Biochemist: The target is a bacterial GIY-YIG domain-containing protein: MRVGITVYVLRSKLTGKRYVGITNDLPRRLREHQSKASKAGQLLGEFEVLRQEHFASHEAARSREKFLKSGQGRKWLDEQYGTGPARGG

The starting nanobody, numbered sequentially, is: QVKLEESGGGSVQAGGSLRLSCAASGHTSGLPTIGWFRQVPGKEREGVARITTGVDLKWYADSVRDRFTISQDNAKNTVYLQMNSLKLEDTAIYYCTLQNLLTRPGEPPEYVWGQGTQVTVSS

Structure prediction before any mutation:
């Protein structure tokens, strides 16, 4: 089977800003961000991974990436992650 | 289903150390993030430390940086939080959490929470 495409969301610890990316190799891409080998990693500083979503096609992944980068996508992300993961038992 | 088994809490004098453990059982997929939140009654929960397994990506709250260390033992599916130089303000209920980062598109995030472990630091 072919390796799928991942759309992922990071959040900067310093600024709280989120980054939406797309990759076919998430572990490698995260290490690039961590080592500051990417512009996104340089801007993010220390960060956390908020989510990843797998897609079978690049077209579906691109569509999701575009949504998450849009104003409606930012609002949706705020609803899921905006106050941090505060969950009661 | 994933279950979390927590241990290591208790009482200690300021300046002392404690080590929390969180053992995950059940099936996980992707690159899960395991870590701790803490809560003082009447206040919001705050993240303490997390590790994204598989890529050894660690995160610490500023208030615990350089005093707490998060680590994992791959052989036992266990994550540890070593808490050194404990202060009165570290007193809280500590909750282990597991976040399965691989989620279906459009669905809310999925978290597993432990029962919570009391940590009490006294002078």
């Amino acid at each position: 089977m072919r390796v799928g495409i991942t759309v992922y969301v990071l959040r900067s610890k310093l600024t709280g800003k989120r980054y939406v990316g797309i990759t076919n190799d998430l572990p490698r891409r995260l290490r690039e961000h961590q080592s500051k080998a990417s512009k996104a990693g340089q801007l993010l500083g220390e960060f956390e991974v908020l989510r990843q979503e797998h897609f079978a096609s690049h077209e579906a992944a691109r569509s999701r990436e575009k949504f998450l980068k849009s104003g409606q996508g930012r609002k949706w992300l705020d609803e899921q992650y905006g106050t941090g993961p505060a969950r009661g038992g | 289903q994933v279950k979390l088994e927590e241990s290591g809490g208790g009482s200690v004098q300021a300046g002392g150390s404690l080590r929390l453990s969180c053992a995950a059982s059940g099936h996980t997929s992707g690159l899960p993030t395991i870590g701790w939140f803490r809560q003082v009654p009447g206040k919001e929960r705050e993240g303490v430390a997390r590790i994204t397994t598989g890529v050894d990506l660690k995160w610490y709250a500023d208030s615990v940086r350089d005093r707490f260390t998060i680590s994992q033992d791959n052989a036992k599916n266990t994550v540890y939080l070593q808490m050194n130089s404990l202060k009165l303000e570290d007193t809280a209920i500590y909750y282990c959490t597991l976040q399965n980062l691989l989620t279906r598109p459009g669905e809310p995030p999925e978290y597993v929470w432990g029962q919570g472990t009391q940590v009490t630091v006294s002078s």

Structural biologist: The structures and outcomes we discuss all come from a computer model, so they are plausible predictions that no measurement has verified.

Biochemist: The first design is L57I/R104P. Leu57 in CDR2 touches the target's Gln34 and Phe47, and the backbone of Arg104 in CDR3 hydrogen-bonds to the target's Arg51. What happens?

Structural biologist: Predicted affinity rises, and this becomes the parent. Ile57 lies against the target's Leu30 and Phe47, Pro104 keeps the backbone bond, and the binder's Gly54 gains one to the target's Arg31. Isoleucine may suit that hydrophobic patch, and proline may stiffen CDR3, but their effects can't be separated.

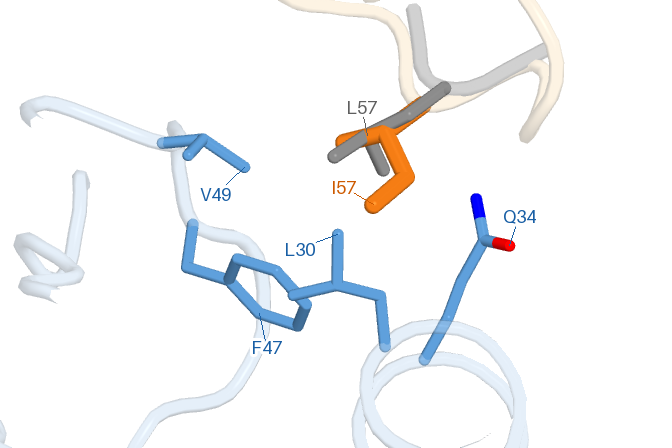
L57I beside target residues Leu30, Gln34, Phe47 and Val49, with the old side chain gray, the new one orange and the target blue. Dashes in these pictures mark polar contacts in a single prediction; the text counts only contacts that most of the models share.

Biochemist: What about I57F, which puts a ring where isoleucine meets the target's Leu30 and Phe47?

Structural biologist: Predicted affinity falls sharply, so Ile57 stays. The model no longer places the binder reliably, leaving no contacts to interpret. Perhaps the space between the target's helix and strand is too tight for a ring.

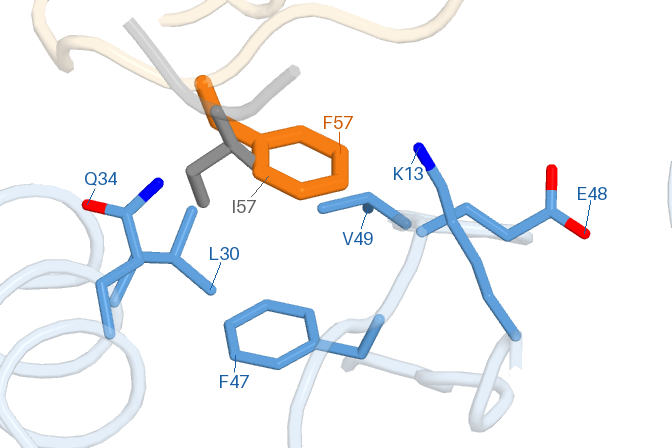
I57F with target residues Lys13, Leu30, Gln34, Phe47, Glu48 and Val49.

Biochemist: Take W59L/E110D. Trp59 in CDR2 rests against the target's Lys13, while Glu110 in CDR3 has no lasting contact with the target.

Structural biologist: That pair is predicted to bind far more weakly and is dropped. No dependable binding arrangement emerges, and this design can't tell us whether one substitution or the combination is responsible.

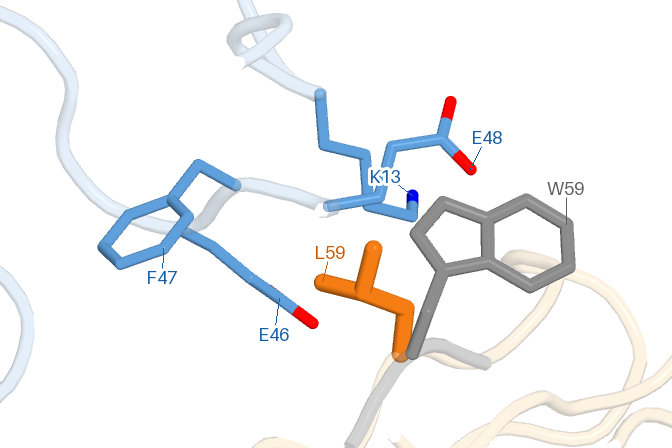
W59L laid onto the parent's pose, with target residues Lys13, Glu46, Phe47 and Glu48.

Biochemist: And R50K/T103V? Arg50 in CDR2 forms a salt bridge with the target's Glu48. Thr103 in CDR3 touches the target's Arg51 and pairs with Gln52, backbone to backbone.

Structural biologist: This is predicted to bind more tightly, and both substitutions carry forward. Lys50 keeps the salt bridge and also lies against Glu48. Val103 retains threonine's contacts, though the binder's Leu31 loses a backbone bond to the target's Gln52. Valine favors strand geometry and could suit the hydrocarbon stretch of Arg51, but lysine's closer fit may matter as much.

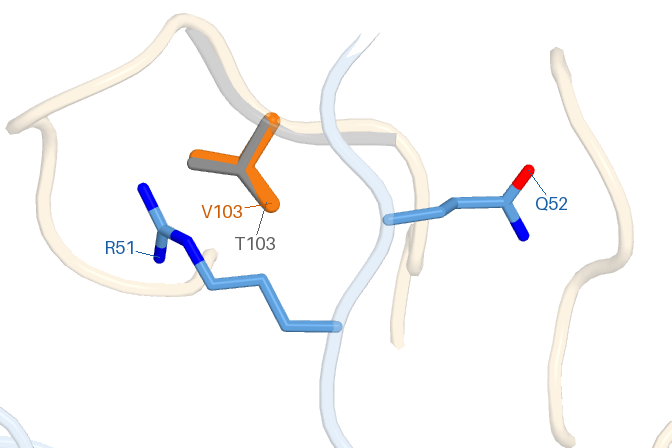
T103V next to the target's Arg51 and Gln52.

Biochemist: Pro105 in CDR3 sits against the target's Glu53 and Phe55. How does P105L fare?

Structural biologist: Its predicted affinity falls, so we keep proline. Leucine still touches Phe55 and reaches the target's Arg64, but leaves Glu53. Proline's ring probably helps shape the loop where it turns away from the target strand.

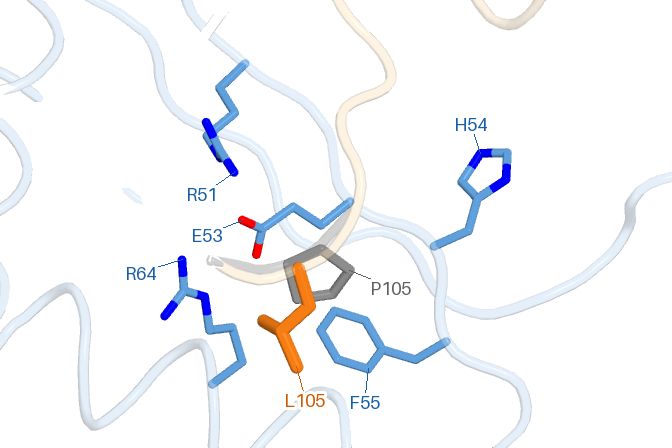
P105L with target residues Arg51, Glu53, His54, Phe55 and Arg64.

Biochemist: Consider W59K/L102F. In the parent, Trp59 touches the target's Lys13 and Glu48, and Leu102 in CDR3 lies along its Gln52, Glu53 and His54.

Structural biologist: Predicted affinity falls steeply, and the parent stands. Lys59 touches Lys13 and forms a salt bridge with Glu48, while Phe102 retains only His54. Despite some new contacts elsewhere, the binder's Asp62 and Arg65 lose their salt bridges to the target's Lys13 and Glu46. The added charge may upset that network, or the ring may fit the strand poorly, or both.

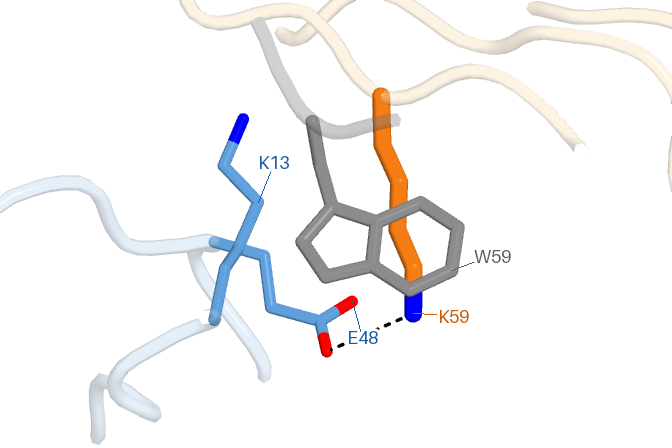
W59K beside the target's Lys13 and Glu48.

Biochemist: What does W59L do alone, replacing that same tryptophan against the target's Lys13 and Glu48?

Structural biologist: It is predicted to bind more tightly and becomes the parent. Leu59 touches the target's Lys13, Glu46, Phe47 and Glu48, and the binder's Tyr60 gains a backbone hydrogen bond to Lys13. A smaller aliphatic side chain seems to settle closer. That casts suspicion on E110D in the earlier pair, although the parent has also changed since then.

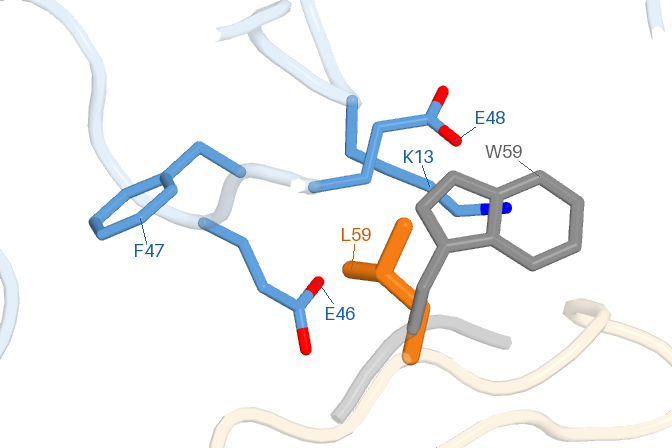
W59L among target residues Lys13, Glu46, Phe47 and Glu48.

Biochemist: Over in CDR1, Leu31 touches Leu26 on the target's helix. What comes of L31F?

Structural biologist: Predicted affinity is essentially unchanged, and Leu31 stays. The ring contacts the target's Pro27 as well as Leu26, and the binder's Phe37 picks up the target's Ala86, but Leu101 in CDR3 loses its side-chain contact with the target's Gln52. The gains and the loss may cancel.

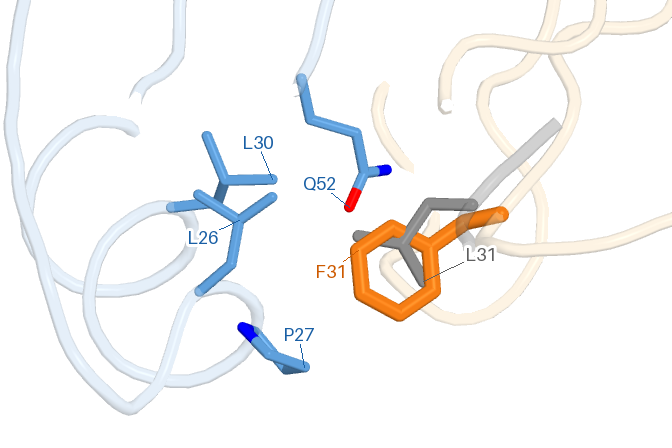
L31F with target residues Leu26, Pro27, Leu30 and Gln52.

Biochemist: How about L59F, where leucine meets the target's Lys13, Glu46, Phe47 and Glu48?

Structural biologist: The model expects weaker binding, so leucine remains. Phenylalanine loses Glu46 while keeping the others. Together with the tryptophan result, this suggests that a flat ring fits here less well than a branched aliphatic group.

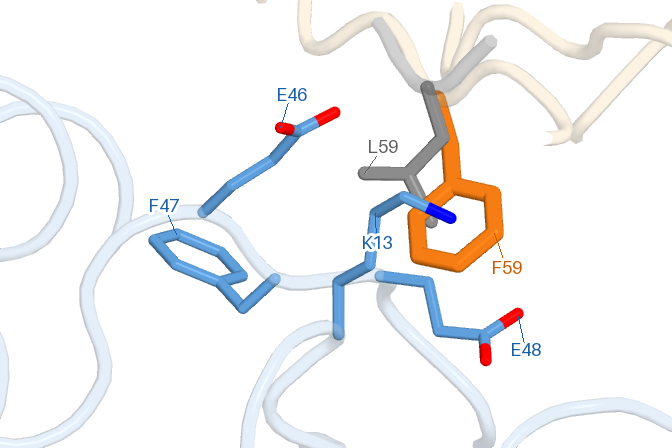
L59F near target residues Lys13, Glu46, Phe47 and Glu48.

Biochemist: Leu101 in CDR3 touches the target's Val49 and Gln52, and also pairs with the Gln52 backbone. What is the prediction for L101Y?

Structural biologist: Predicted affinity falls, and the substitution is set aside. Tyrosine preserves the backbone bond and lies across the target's Val49, Leu50 and Arg51, giving up the side-chain contact with Gln52. It spreads further, but a compact, nonpolar side chain probably fits better beside Val49.

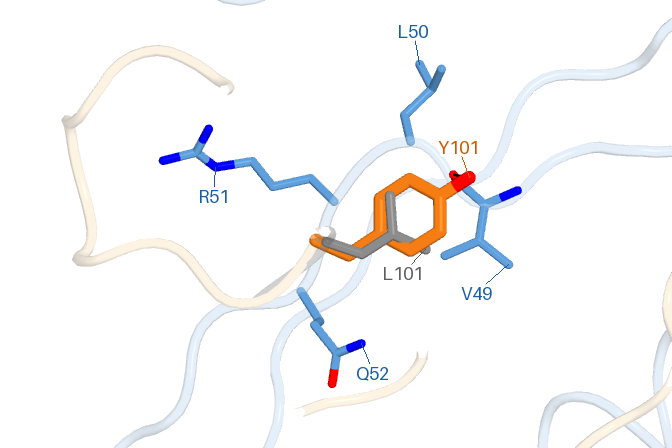
L101Y along target residues Val49, Leu50, Arg51 and Gln52.

Biochemist: Then there is P32I, in CDR1, where the proline makes no consistent contact with the target.

Structural biologist: Here predicted affinity rises, giving us a new parent. Ile32 has no consistent contact either. Its neighbor Leu31 regains the backbone bond to the target's Gln52, while the binder's Leu101 loses its side-chain contact with that residue. The effect is presumably indirect: removing proline's constraint may let CDR1 sit more favorably.

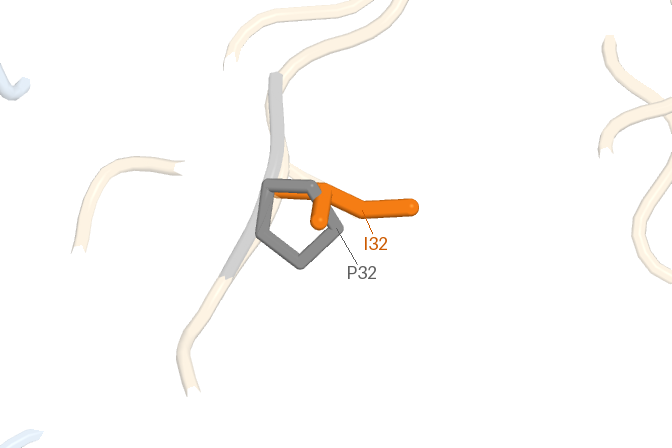
P32I, with no target residue close enough to be drawn.

Biochemist: What about L101M/P108Y in CDR3? Leu101 now touches the target's Val49 and pairs with the Gln52 backbone, and Pro108 only grazes the target's Arg51 and Gln80.

Structural biologist: The pair is predicted to bind more weakly, so neither is kept. Met101 holds its contacts and adds the target's Leu50, and Tyr108 lies against its Gln80 and Tyr81. However, the binder's Gln99 loses its hydrogen bond to the Leu50 backbone, and Asp62 loses its salt bridge to the target's Lys13. Those losses may outweigh the new contacts, though I can't assign them to either substitution.

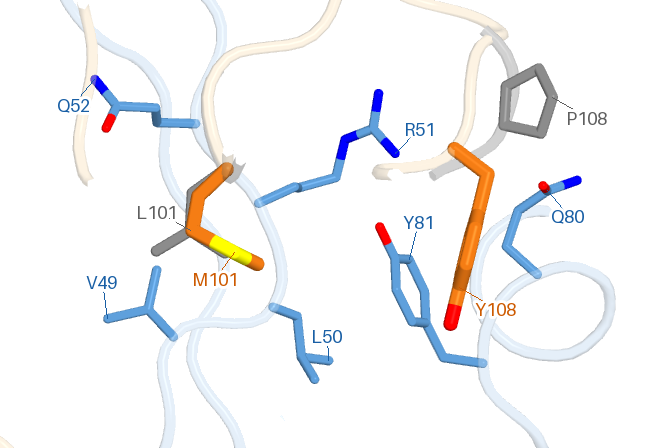
L101M/P108Y with target residues Val49, Leu50, Arg51, Gln52, Gln80 and Tyr81.

Biochemist: Pro109, also in CDR3, rests against the target's Tyr81. What does P109K do?

Structural biologist: Predicted affinity drops a long way, and Pro109 stays. The model can't settle on a pose. Proline rings stack well on aromatic rings and restrain the backbone, so a flexible, charged lysine may forfeit both benefits.

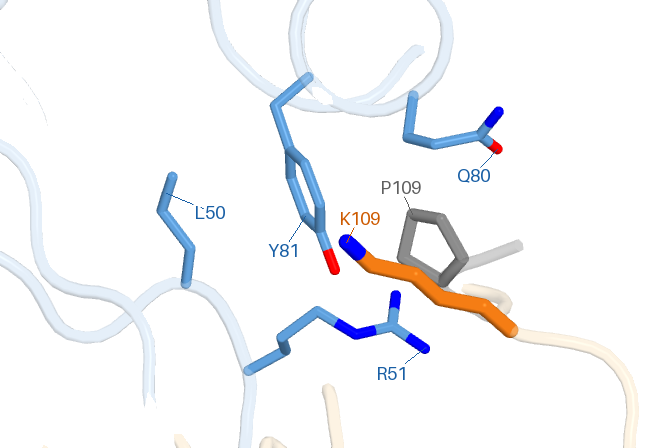
P109K laid onto the parent's pose, with target residues Leu50, Arg51, Gln80 and Tyr81.

Biochemist: And L101K, replacing the leucine that touches the target's Val49 and pairs with its Gln52 backbone?

Structural biologist: It is predicted to bind much more weakly, and the parent is retained. The binder shifts, leaving Lys101 without a stable contact. Its Gln99 loses the bond to the target's Leu50, and Lys50 no longer lies against the target's Glu48. Burying a charge beside Val49 is probably too costly.

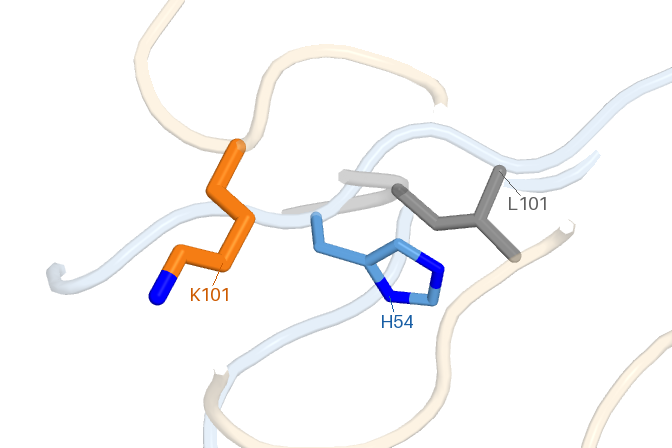
L101K with the parent laid onto the new pose, showing the target's His54.

Biochemist: What about P109S, a small polar residue in place of the proline on the target's Tyr81?

Structural biologist: Predicted affinity falls sharply, so proline stays. Ser109 makes no persistent contact, and the binder's Pro105 meets Tyr81 instead. The binder's Gln99, Leu102 and Val103 lose contacts with the target's Leu50, Glu53 and Arg51, respectively. Since both a long and a short replacement do badly, Pro109 likely holds CDR3 in position along the strand.

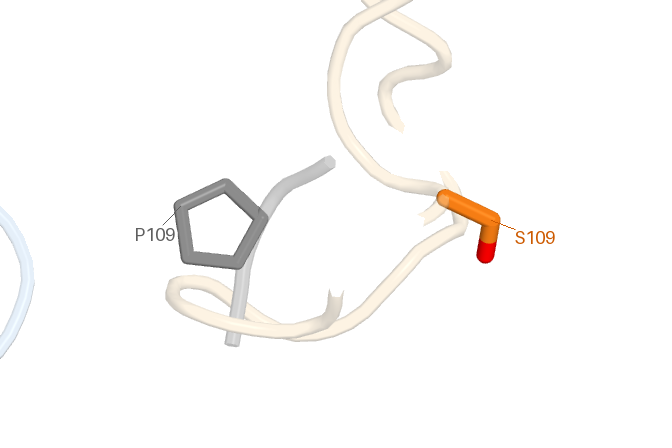
P109S with the parent laid onto the new pose and no target residue close enough to be drawn.

Biochemist: Take I57L/E107Y. Ile57 touches the target's Leu30 and Phe47, and the backbone of Glu107 in CDR3 hydrogen-bonds to the target's Arg51.

Structural biologist: Much weaker binding is predicted, and both are discarded. There is no trustworthy pose to examine. Leu57 is compatible with a pose in the starting design, which points toward E107Y, perhaps through losing a negative charge near Arg51, but this design doesn't isolate it.

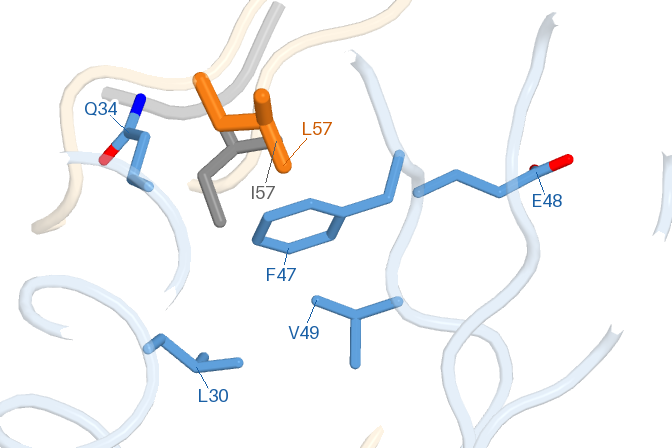
I57L laid onto the parent's pose, with target residues Leu30, Gln34, Phe47, Glu48 and Val49.

Biochemist: In the current parent, Leu59 touches the target's Lys13, Phe47 and Glu48. How does L59I compare?

Structural biologist: Predicted affinity is about level, so Leu59 is kept. Isoleucine makes the same contacts and also reaches the target's Glu46. The site appears to accept either branching pattern at this size.

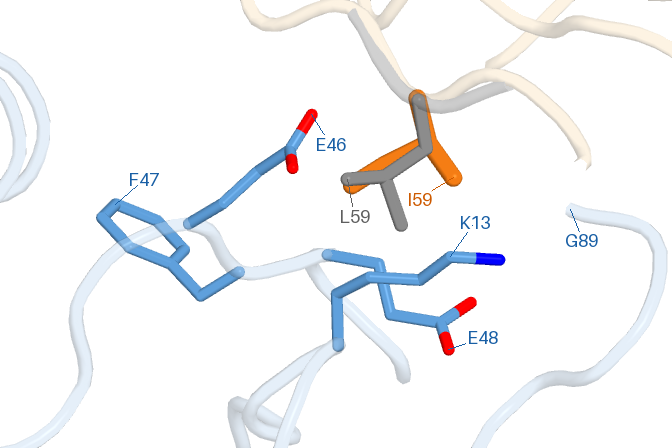
L59I with target residues Lys13, Glu46, Phe47, Glu48 and Gly89.

Biochemist: Which design comes out best overall?

Structural biologist: The one carrying P32I/R50K/L57I/W59L/T103V/R104P. It is predicted to bind far more tightly than the starting nanobody, and its interface is modelled with confidence. Its sequence is: QVKLEESGGGSVQAGGSLRLSCAASGHTSGLITIGWFRQVPGKEREGVAKITTGVDIKLYADSVRDRFTISQDNAKNTVYLQMNSLKLEDTAIYYCTLQNLLVPPGEPPEYVWGQGTQVTVSS

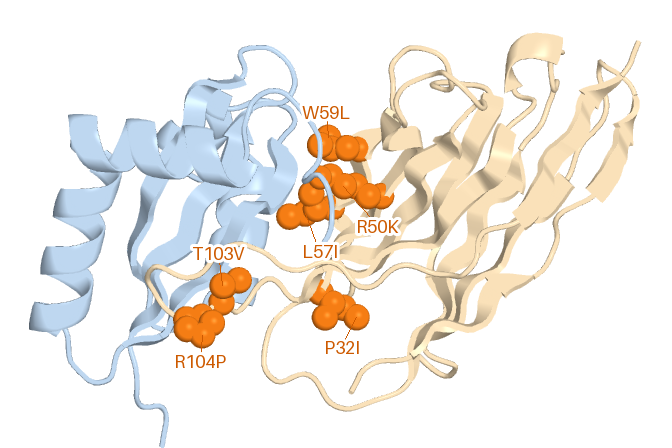
The final complex, with the target pale blue, the binder pale orange and side chains that differ from the start as orange spheres.

Biochemist: So what does this target want from a binder?

Structural biologist: The predictions favor a CDR3 that runs along the target strand from Val49 to Phe55. The binder's Leu101 and Val103 pair with the Gln52 backbone, Gln99 bonds to the Leu50 backbone, and Pro104 and Glu107 offer their backbones to Arg51. Leucine is preferred at 101, and proline at 105 and especially at 109, against the target's Tyr81.

In CDR2, they favor medium aliphatic side chains: isoleucine at 57 against the target's Leu30 and Phe47, and leucine or isoleucine at 59. Around these, the binder's Lys50, Asp62 and Arg65 form salt bridges with the target's Glu48, Lys13 and Glu46, respectively. In CDR1, position 31 accepts leucine or phenylalanine against the target's Leu26, and isoleucine does better than proline at 32 without a direct contact.

They argue against aromatic rings at binder positions 57, 59 and 101, lysine at 101, and replacing Pro105 or Pro109. Extra contact is not enough in itself, particularly when it comes at the expense of the hydrogen bonds along the strand or the surrounding salt bridges.